# Fitting a helical minibinder to a TtsA-like glycoside hydrolase

How does a small protein cover a surface where exposed hydrophobic side chains lie among amides and charges? It has to shield the nonpolar groups from water while leaving the polar ones either solvated or paired. That is the problem posed by this site on the TtsA-like glycoside hydrolase family 108 domain-containing protein from Acetobacter.

Target sequence: MAAEGGYQCIRSDDGNWSGGRVGRGNLAGTKYGISAALMAFVMGSVSAVTPAIMRRITMGQARDIATQRFWQEMRCGDLPAGVDVMLFDFGFNSTPERAVKHLQTVTGVRSVDGVVGPNTLFAIENAALHCIAPFLSRDYAEQFQTWLGVSPDAHIGPLTLRAAAEQQAHDVMLVYALASQQEAAYRSFKKFSVFGEGWLNRLEARVACAHQLIAAQSATAVT

The starting design is a 65-residue minibinder that meets the target with two helices: MTKEQLLKLRDALAIARKTLFRQYTDSAVDEDSDPEETERLKQMTEAATDAFKDTLFILDQIDKQ

Here is the predicted structure of the unmutated complex.
Amino acid sequence: MAAEGGYQCIRSDDGNWSGGRVGRGNLAGTKYGISAALMAFVMGSVSAVTPAIMRRITMGQARDIATQRFWQEMRCGDLPAGVDVMLFDFGFNSTPERAVKHLQTVTGVRSVDGVVGPNTLFAIENAALHCIAPFLSRDYAEQFQTWLGVSPDAHIGPLTLRAAAEQQAHDVMLVYALASQQEAAYRSFKKFSVFGEGWLNRLEARVACAHQLIAAQSATAVT
Amino acid sequence: MTKEQLLKLRDALAIARKTLFRQYTDSAVDEDSDPEETERLKQMTEAATDAFKDTLFILDQIDKQ
Repeated sequence: MAAEGGYQCIRSDDGNWSGGRVGRGNLAGTKYGISAALMAFVMGSVSAVTPAIMRRITMGQARDIATQRFWQEMRCGDLPAGVDVMLFDFGFNSTPERAVKHLQTVTGVRSVDGVVGPNTLFAIENAALHCIAPFLSRDYAEQFQTWLGVSPDAHIGPLTLRAAAEQQAHDVMLVYALASQQEAAYRSFKKFSVFGEGWLNRLEARVACAHQLIAAQSATAVT
Repeated sequence: MTKEQLLKLRDALAIARKTLFRQYTDSAVDEDSDPEETERLKQMTEAATDAFKDTLFILDQIDKQ
């Protein structure tokens, strides 16, 4: 039988077995890219995963499962508002490892390994503003200064850093530092001449969304 | 040092470097401040930040073992 609604159940495919290897657990198949092993993880039971369960996965459910797993692998639920969107959207658009390495770099940790661990999370919350500052490109440094209400000369000196500290602008500064890294990455891609305008437009929208999320969280915390 | 002791040191350094940074930038923007004191505060902030980064690195090495 040809794949029916994105379902396949080839016996020799490790992913079709709920135990993750041929002969381990149930031969349950894969639906819309959701492996039997992933479904066993989602359900918390290897033995509960059956062909009937896999066949019933809708495209909407598959998208939700994949999105939540991807979000969890990047530990986006543990990231500050705004930073989470910057990593998730870029990681989805390129790779999770690249997105996490940008974050580790701009927060100044020595272990730039592309894996979010407890010390990476602590560093994100405690990154010094002067450590983040060198990673803002000229354009994003001017945007950050304009948002702060200081002279937009692209020089992140003591006046800018003081204003950032007074306004508790740590997460906003991280967003602009990440945007600077992501723009540089897009401009380095071989197909930038073909897709670059679209990538930069998506980045602009990503930054705007991150800004709104930070503003919304700050308003809620004050109440 | 034990892992527990390193975690306490990390938390103390996180606070200390933020406090020093505030003192540094307060001094840097105040026209009446002693320039030598501003430079000392900058150097102290950098030293505490380096110690913080070193502590994070040691904790990462422990977690990889």

All structures and binding effects here are computational predictions, not experimental measurements. Each trial changes the parent sequence, meaning the best design so far, and is judged against it.

## Helix 1 and the target's helical surface

Trial 1. With Phe21→Leu in place, predicted binding falls. The binder's Phe21 rests against target Leu129, His130 and Leu161, whereas the leucine variant cannot be placed reliably on the target. A smaller side chain may cover this patch less well in this particular sequence, but there are no new contacts to check that against. The starting design remains the parent sequence.

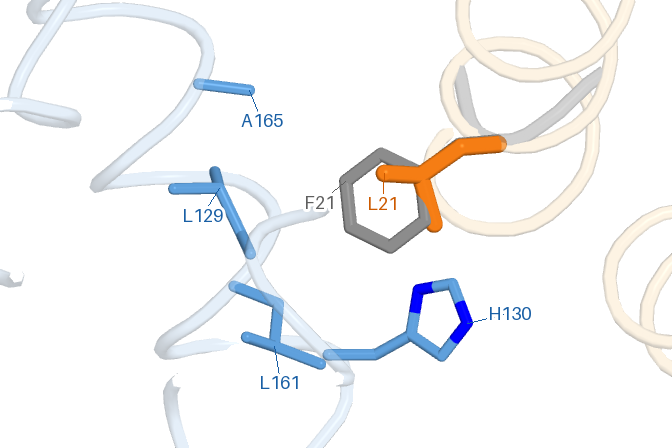
Phe21→Leu overlaid on the parent's pose near target Leu129, His130 and Leu161, with the old side chain gray, the new one orange and target residues blue. Throughout, dashed lines are the polar contacts of just the one model drawn; the text follows the consensus of the predictions, so the two can differ.

Trial 2. Predicted affinity following Arg17→Gln turns out higher. The binder's arginine hydrogen-bonds to the backbone of target Asn126 and touches target Ala128. Glutamine keeps the hydrogen bond and gives up the alanine contact. A shorter, neutral donor may make the same bond at a lower cost in desolvation and lost flexibility. Gln17 is carried forward.

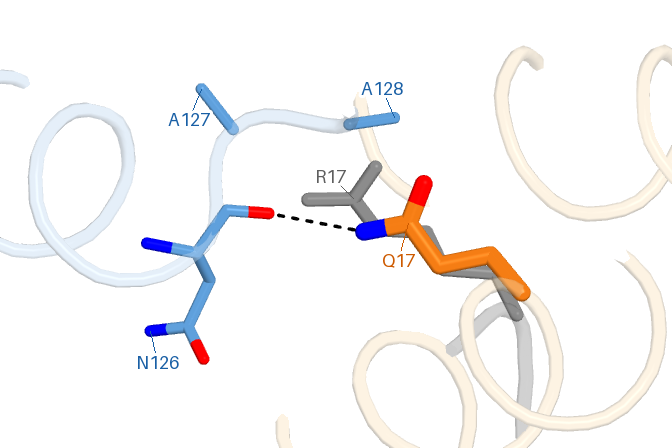
Arg17→Gln beside target Asn126, Ala127 and Ala128.

Trial 3. In comparison to the parent sequence, the binder carrying Ala14→His/Thr25→Trp shows a large loss of predicted affinity. In the parent, Ala14 sits against target Phe122 and Asn126, and Thr25 against target Pro158 and Arg162. The variant has no dependable bound structure. Both changes put rings where small side chains meet the target, so crowding is plausible, but neither can be blamed alone. Both are dropped.

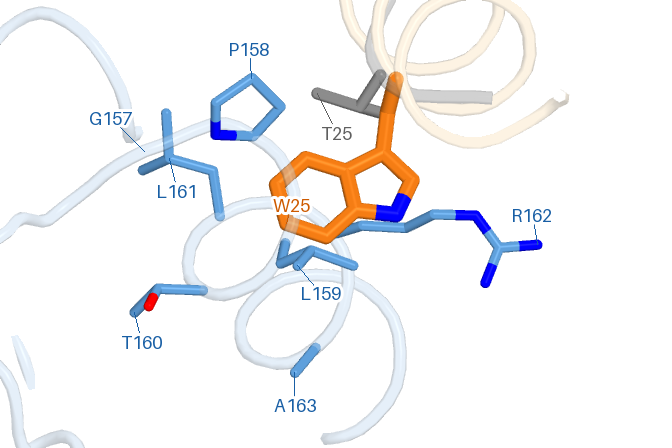
Thr25→Trp overlaid on the parent's pose near target Pro158, Leu161 and Arg162.

Trial 4. Arg10→Glu leaves the design a much weaker binder in the prediction. The binder's Arg10 lies against target Phe122, and with glutamate there, the binding arrangement becomes uncertain. Arginine offers an aromatic ring a long aliphatic stem and a flat, positive head. Glutamate is shorter and negative, and probably suits the ring poorly. Arg10 stays.

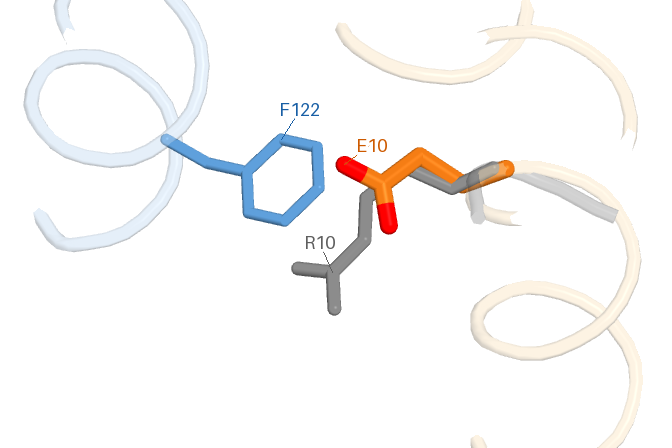
Arg10→Glu overlaid on the parent's pose beside target Phe122.

## The middle of the interface

Trial 5. With Phe52→Asn/Leu56→Tyr, computed binding comes out weaker than for the parent sequence. On the binder's helix 2, Phe52 contacts target Phe122 and Asn126, while Leu56 contacts target Ala123. Asn52 makes no lasting contact, and Tyr56 touches both Phe122 and Ala123. Elsewhere, binder Lys64 gains a hydrogen bond to target Ser111, but Gln17 loses its bond to the target backbone. Lost aromatic packing and added bulk could each contribute, and neither change is kept.

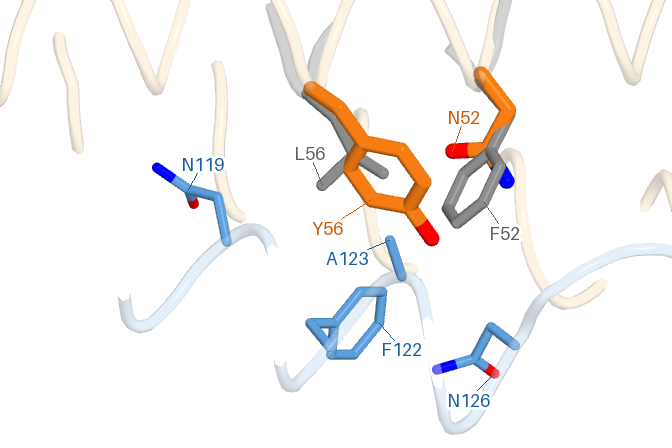
Phe52→Asn/Leu56→Tyr with target Asn119, Phe122, Ala123 and Asn126.

Trial 6. The Phe21→Leu form of the binder is predicted to grip the target more tightly. Where phenylalanine reaches target Leu129, His130 and Leu161, leucine here holds only His130. However, binder Gln17, Tyr24 and Phe57 gain contacts with target Ala128, Pro158 and Ser111, respectively, which suggests that the helices settle differently around the smaller residue.

The same change loses in trial 1, and the two backgrounds differ only at position 17, one helical turn away. The value of a side chain can depend on its neighbors. Leu21 joins Gln17 in the parent sequence.

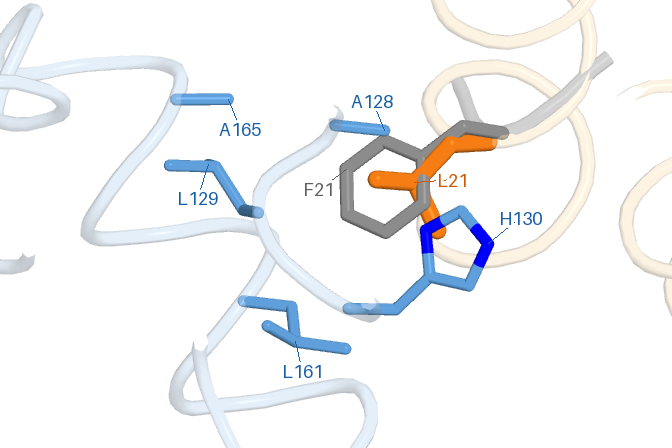
Phe21→Leu among target Ala128, Leu129, His130, Leu161 and Ala165.

Trial 7. With Leu56→Tyr in place on its own, modelled binding falls sharply. In the current parent, Leu56 nestles against target Asn119, Phe122 and Ala123. Tyrosine retains Ala123 but reaches toward the target's loop, touching Val109 and hydrogen-bonding to the Gly108 backbone. Binder Asp60 loses its hydrogen bond to target Ser111, although it also escapes the like charge of target Asp113. The new bond apparently cannot repay the disturbed fit, and Leu56 stays.

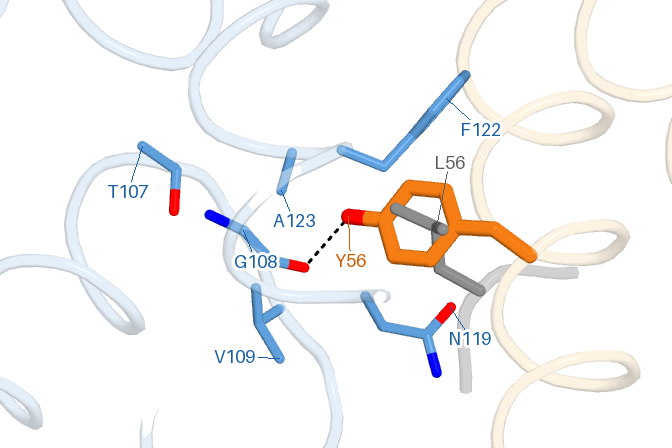
Leu56→Tyr with target Gly108, Val109, Asn119, Phe122 and Ala123.

## The second half of helix 1

Trial 8. Computed affinity following Thr25→Val/Phe57→Tyr turns out higher. Binder Val25 keeps threonine's contacts with target Pro158 and Arg162 and adds Leu161. On helix 2, Tyr57 lies against target Arg110 and Ser111, as phenylalanine does. The gain comes despite the loss of a salt bridge between binder Asp26 and target Arg162.

Valine has nearly threonine's shape, with a methyl replacing the hydroxyl, which should suit a nonpolar patch. Tyrosine's hydroxyl may in turn suit the polar loop. The trial does not separate these effects, and both changes are carried forward.

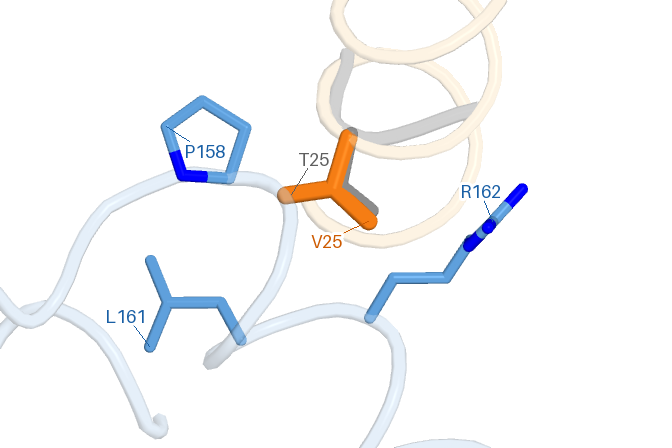
Thr25→Val beside target Pro158, Leu161 and Arg162.

Trial 9. In comparison to the parent sequence, the binder carrying Thr19→Glu shows essentially no change in predicted affinity. Neither side chain engages the target consistently, which probably explains why the added charge is tolerated. Elsewhere, binder Thr49 picks up target Cys131, and Leu21 loses a contact with target Leu129 that it makes in the current parent. Thr19 is retained.

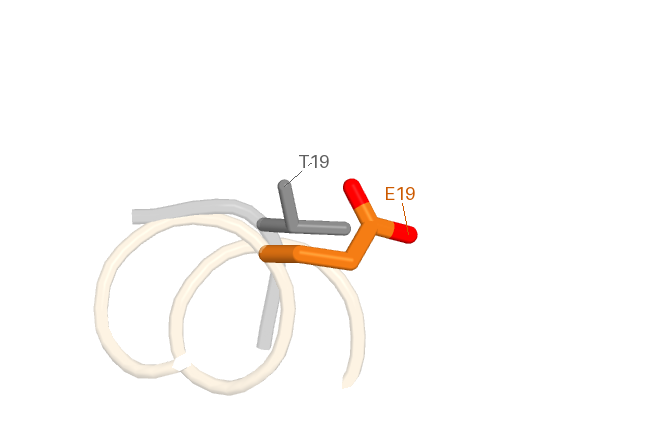
Thr19→Glu, with no target residue near enough to be drawn.

Trial 10. Val29→Ala leaves the design a weaker binder by prediction. The binder's valine fits against target Pro158, Leu159 and Arg162, while alanine only grazes the latter two. The Asp26 salt bridge to target Arg162 returns and binder Thr49 reaches target Cys131, but these seem not to make up for the missing hydrophobic packing. Val29 stays.

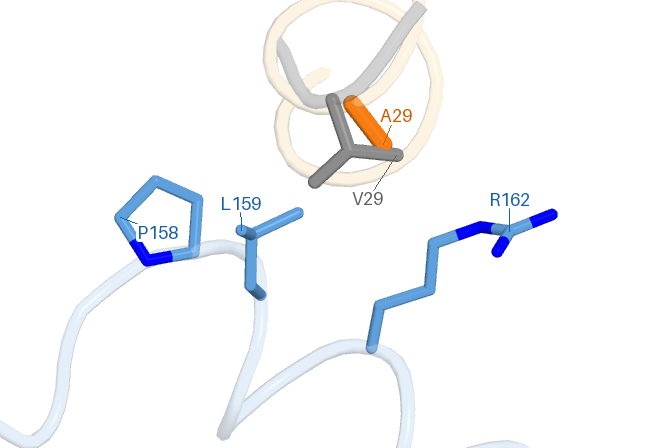
Val29→Ala beside target Pro158, Leu159 and Arg162.

## Helix 2 and the target's polar loop

Trial 11. With Thr49→Tyr/Tyr57→Gln, predicted binding comes out far weaker than for the parent sequence. Binder Thr49 touches and hydrogen-bonds to target His130. Tyr49 instead bonds to the backbone of target Thr107 and lies against Ala127, Ala128 and Cys131. Binder Gln57 keeps the contact with target Arg110 but loses Ser111.

The effects spread along the helix. Binder Lys53 comes close to the like charge of target Arg110, Leu56 leaves target Phe122, and Asp63 loses its hydrogen bond to target Asn119. This suggests a shifted helix, for which either change could be responsible. Neither is kept.

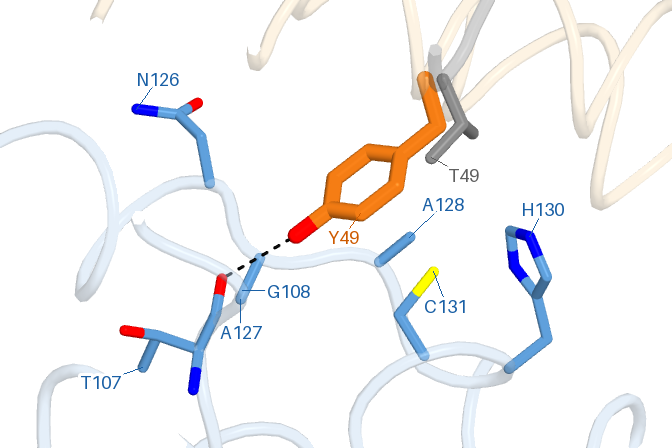
Thr49→Tyr among target Thr107, Ala127, Ala128, His130 and Cys131.

Trial 12. The Thr55→Val form of the binder is expected to grip the target about as tightly as the parent sequence. Neither residue makes a persistent contact with the target, so the extra nonpolar surface presumably has nothing there to cover. Thr55 is retained.

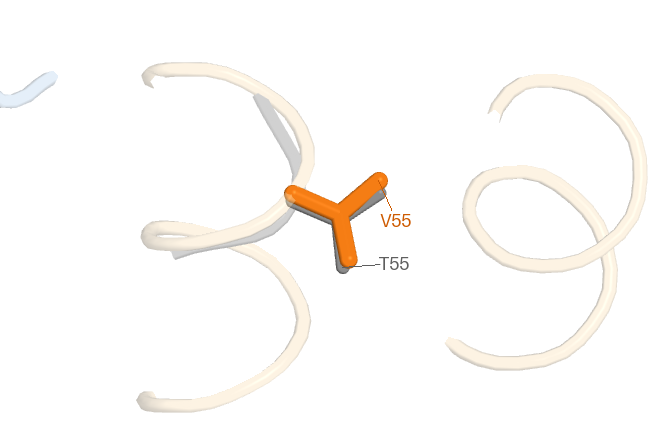
Thr55→Val, with no target residue within drawing distance.

Trial 13. With Leu59→Phe in place, predicted binding falls. Both side chains merely brush target Asn119. Binder Asp60 gains a hydrogen bond to that asparagine, but Leu56 loses its contact with target Phe122. The larger ring may unsettle nearby packing while adding little of its own, and the change is dropped.

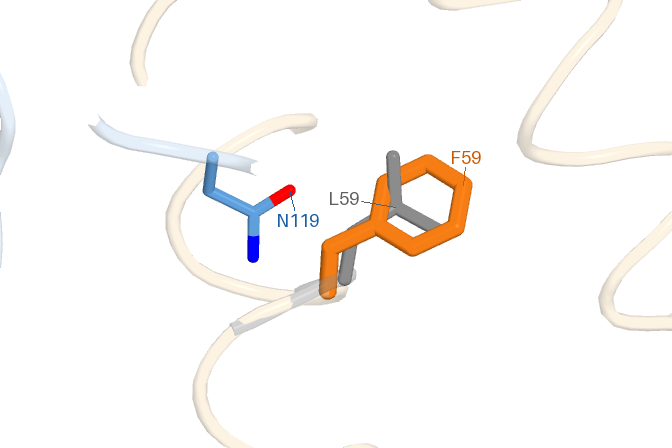
Leu59→Phe near target Asn119.

Trial 14. Modelled affinity following Leu56→Tyr/Asp60→Tyr turns out much lower. In the parent, Leu56 covers target Phe122 and Ala123, while Asp60 hydrogen-bonds to target Ser111, touches Asn119 and sits near Asp113. No trustworthy complex emerges for the variant. Tyr56 alone is costly in trial 7, so this result says little about Tyr60 itself. The parent sequence is unchanged.

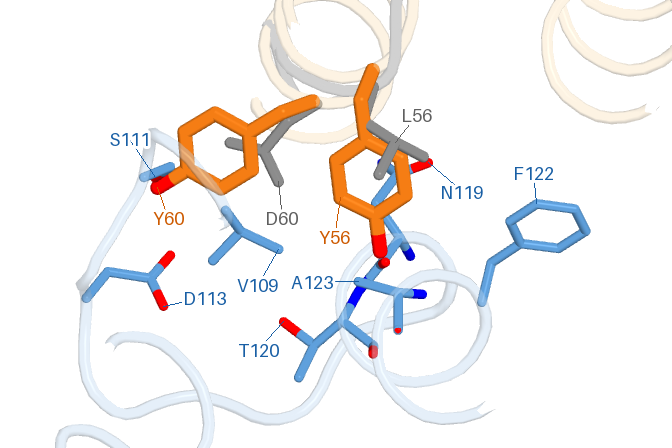
Leu56→Tyr/Asp60→Tyr overlaid on the parent's pose near target Ser111, Asp113, Asn119, Phe122 and Ala123.

Trial 15. In comparison to the parent sequence, the binder carrying Asp60→Pro shows a large loss of computed affinity. Proline still touches target Asn119 and removes the charge near target Asp113, but it gives up the hydrogen bond to Ser111. Binder Asp63 and Lys64 also lose their bonds to target Asn119 and Ser111, and Leu21 leaves target Leu129. Proline lacks a backbone NH and probably distorts this end of the helix. Asp60 stays.

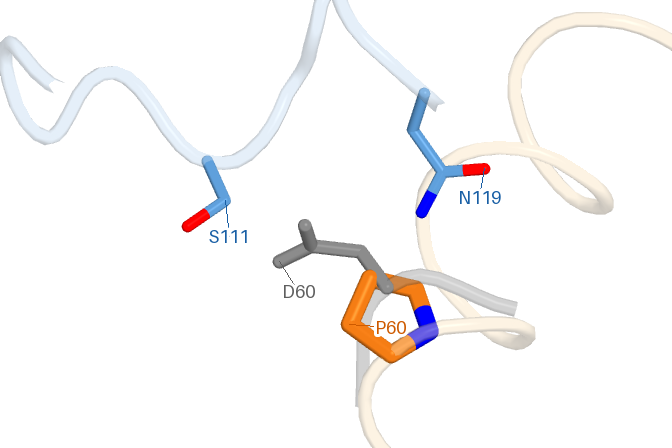
Asp60→Pro beside target Ser111 and Asn119.

## The whole interface

The best design comes from trial 8 and carries Arg17→Gln/Phe21→Leu/Thr25→Val/Phe57→Tyr. It is predicted to bind far better than the starting design, and its interface is modelled with confidence.

Final sequence: MTKEQLLKLRDALAIAQKTLLRQYVDSAVDEDSDPEETERLKQMTEAATDAFKDTLYILDQIDKQ

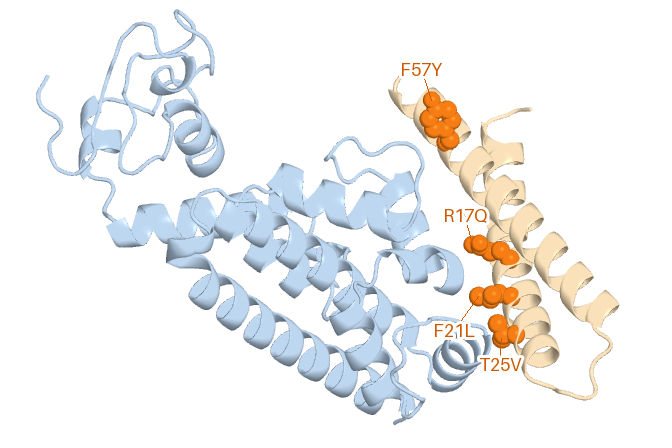
The final complex, with the target pale blue, the binder pale orange and the side chains that differ from the start as orange spheres.

On the binder's helix 1, the predictions favor compact hydrophobic residues: valines at 25 and 29 around target Pro158, and leucine at 21 beside target His130, provided glutamine occupies 17. That glutamine supplies a neutral hydrogen bond to the backbone of target Asn126. Around target Phe122, they favor keeping binder Arg10 and Leu56, along with Ala14 and Phe52, although these last two are changed only in pairs.

On helix 2, the favored design sets Thr49 against target His130 and Tyr57 against target Arg110 and Ser111, with Tyr57 and Val25 supported only as a combination. Polar residues complete this side. Binder Asp54 and Lys64 form salt bridges with target Arg110 and Asp113, while binder Asp60 and Asp63 hydrogen-bond to target Ser111 and Asn119.

The predictions disfavor glutamate at binder position 10, alanine at 29, aromatic bulk at 56 or 59, and proline at 60. Large rings at 14, 25 and 49 are also suspect, on the evidence of paired changes. Overall, they favor side chains that let both helices sit closely on the target over those that add a hydrogen bond or salt bridge at the expense of that fit.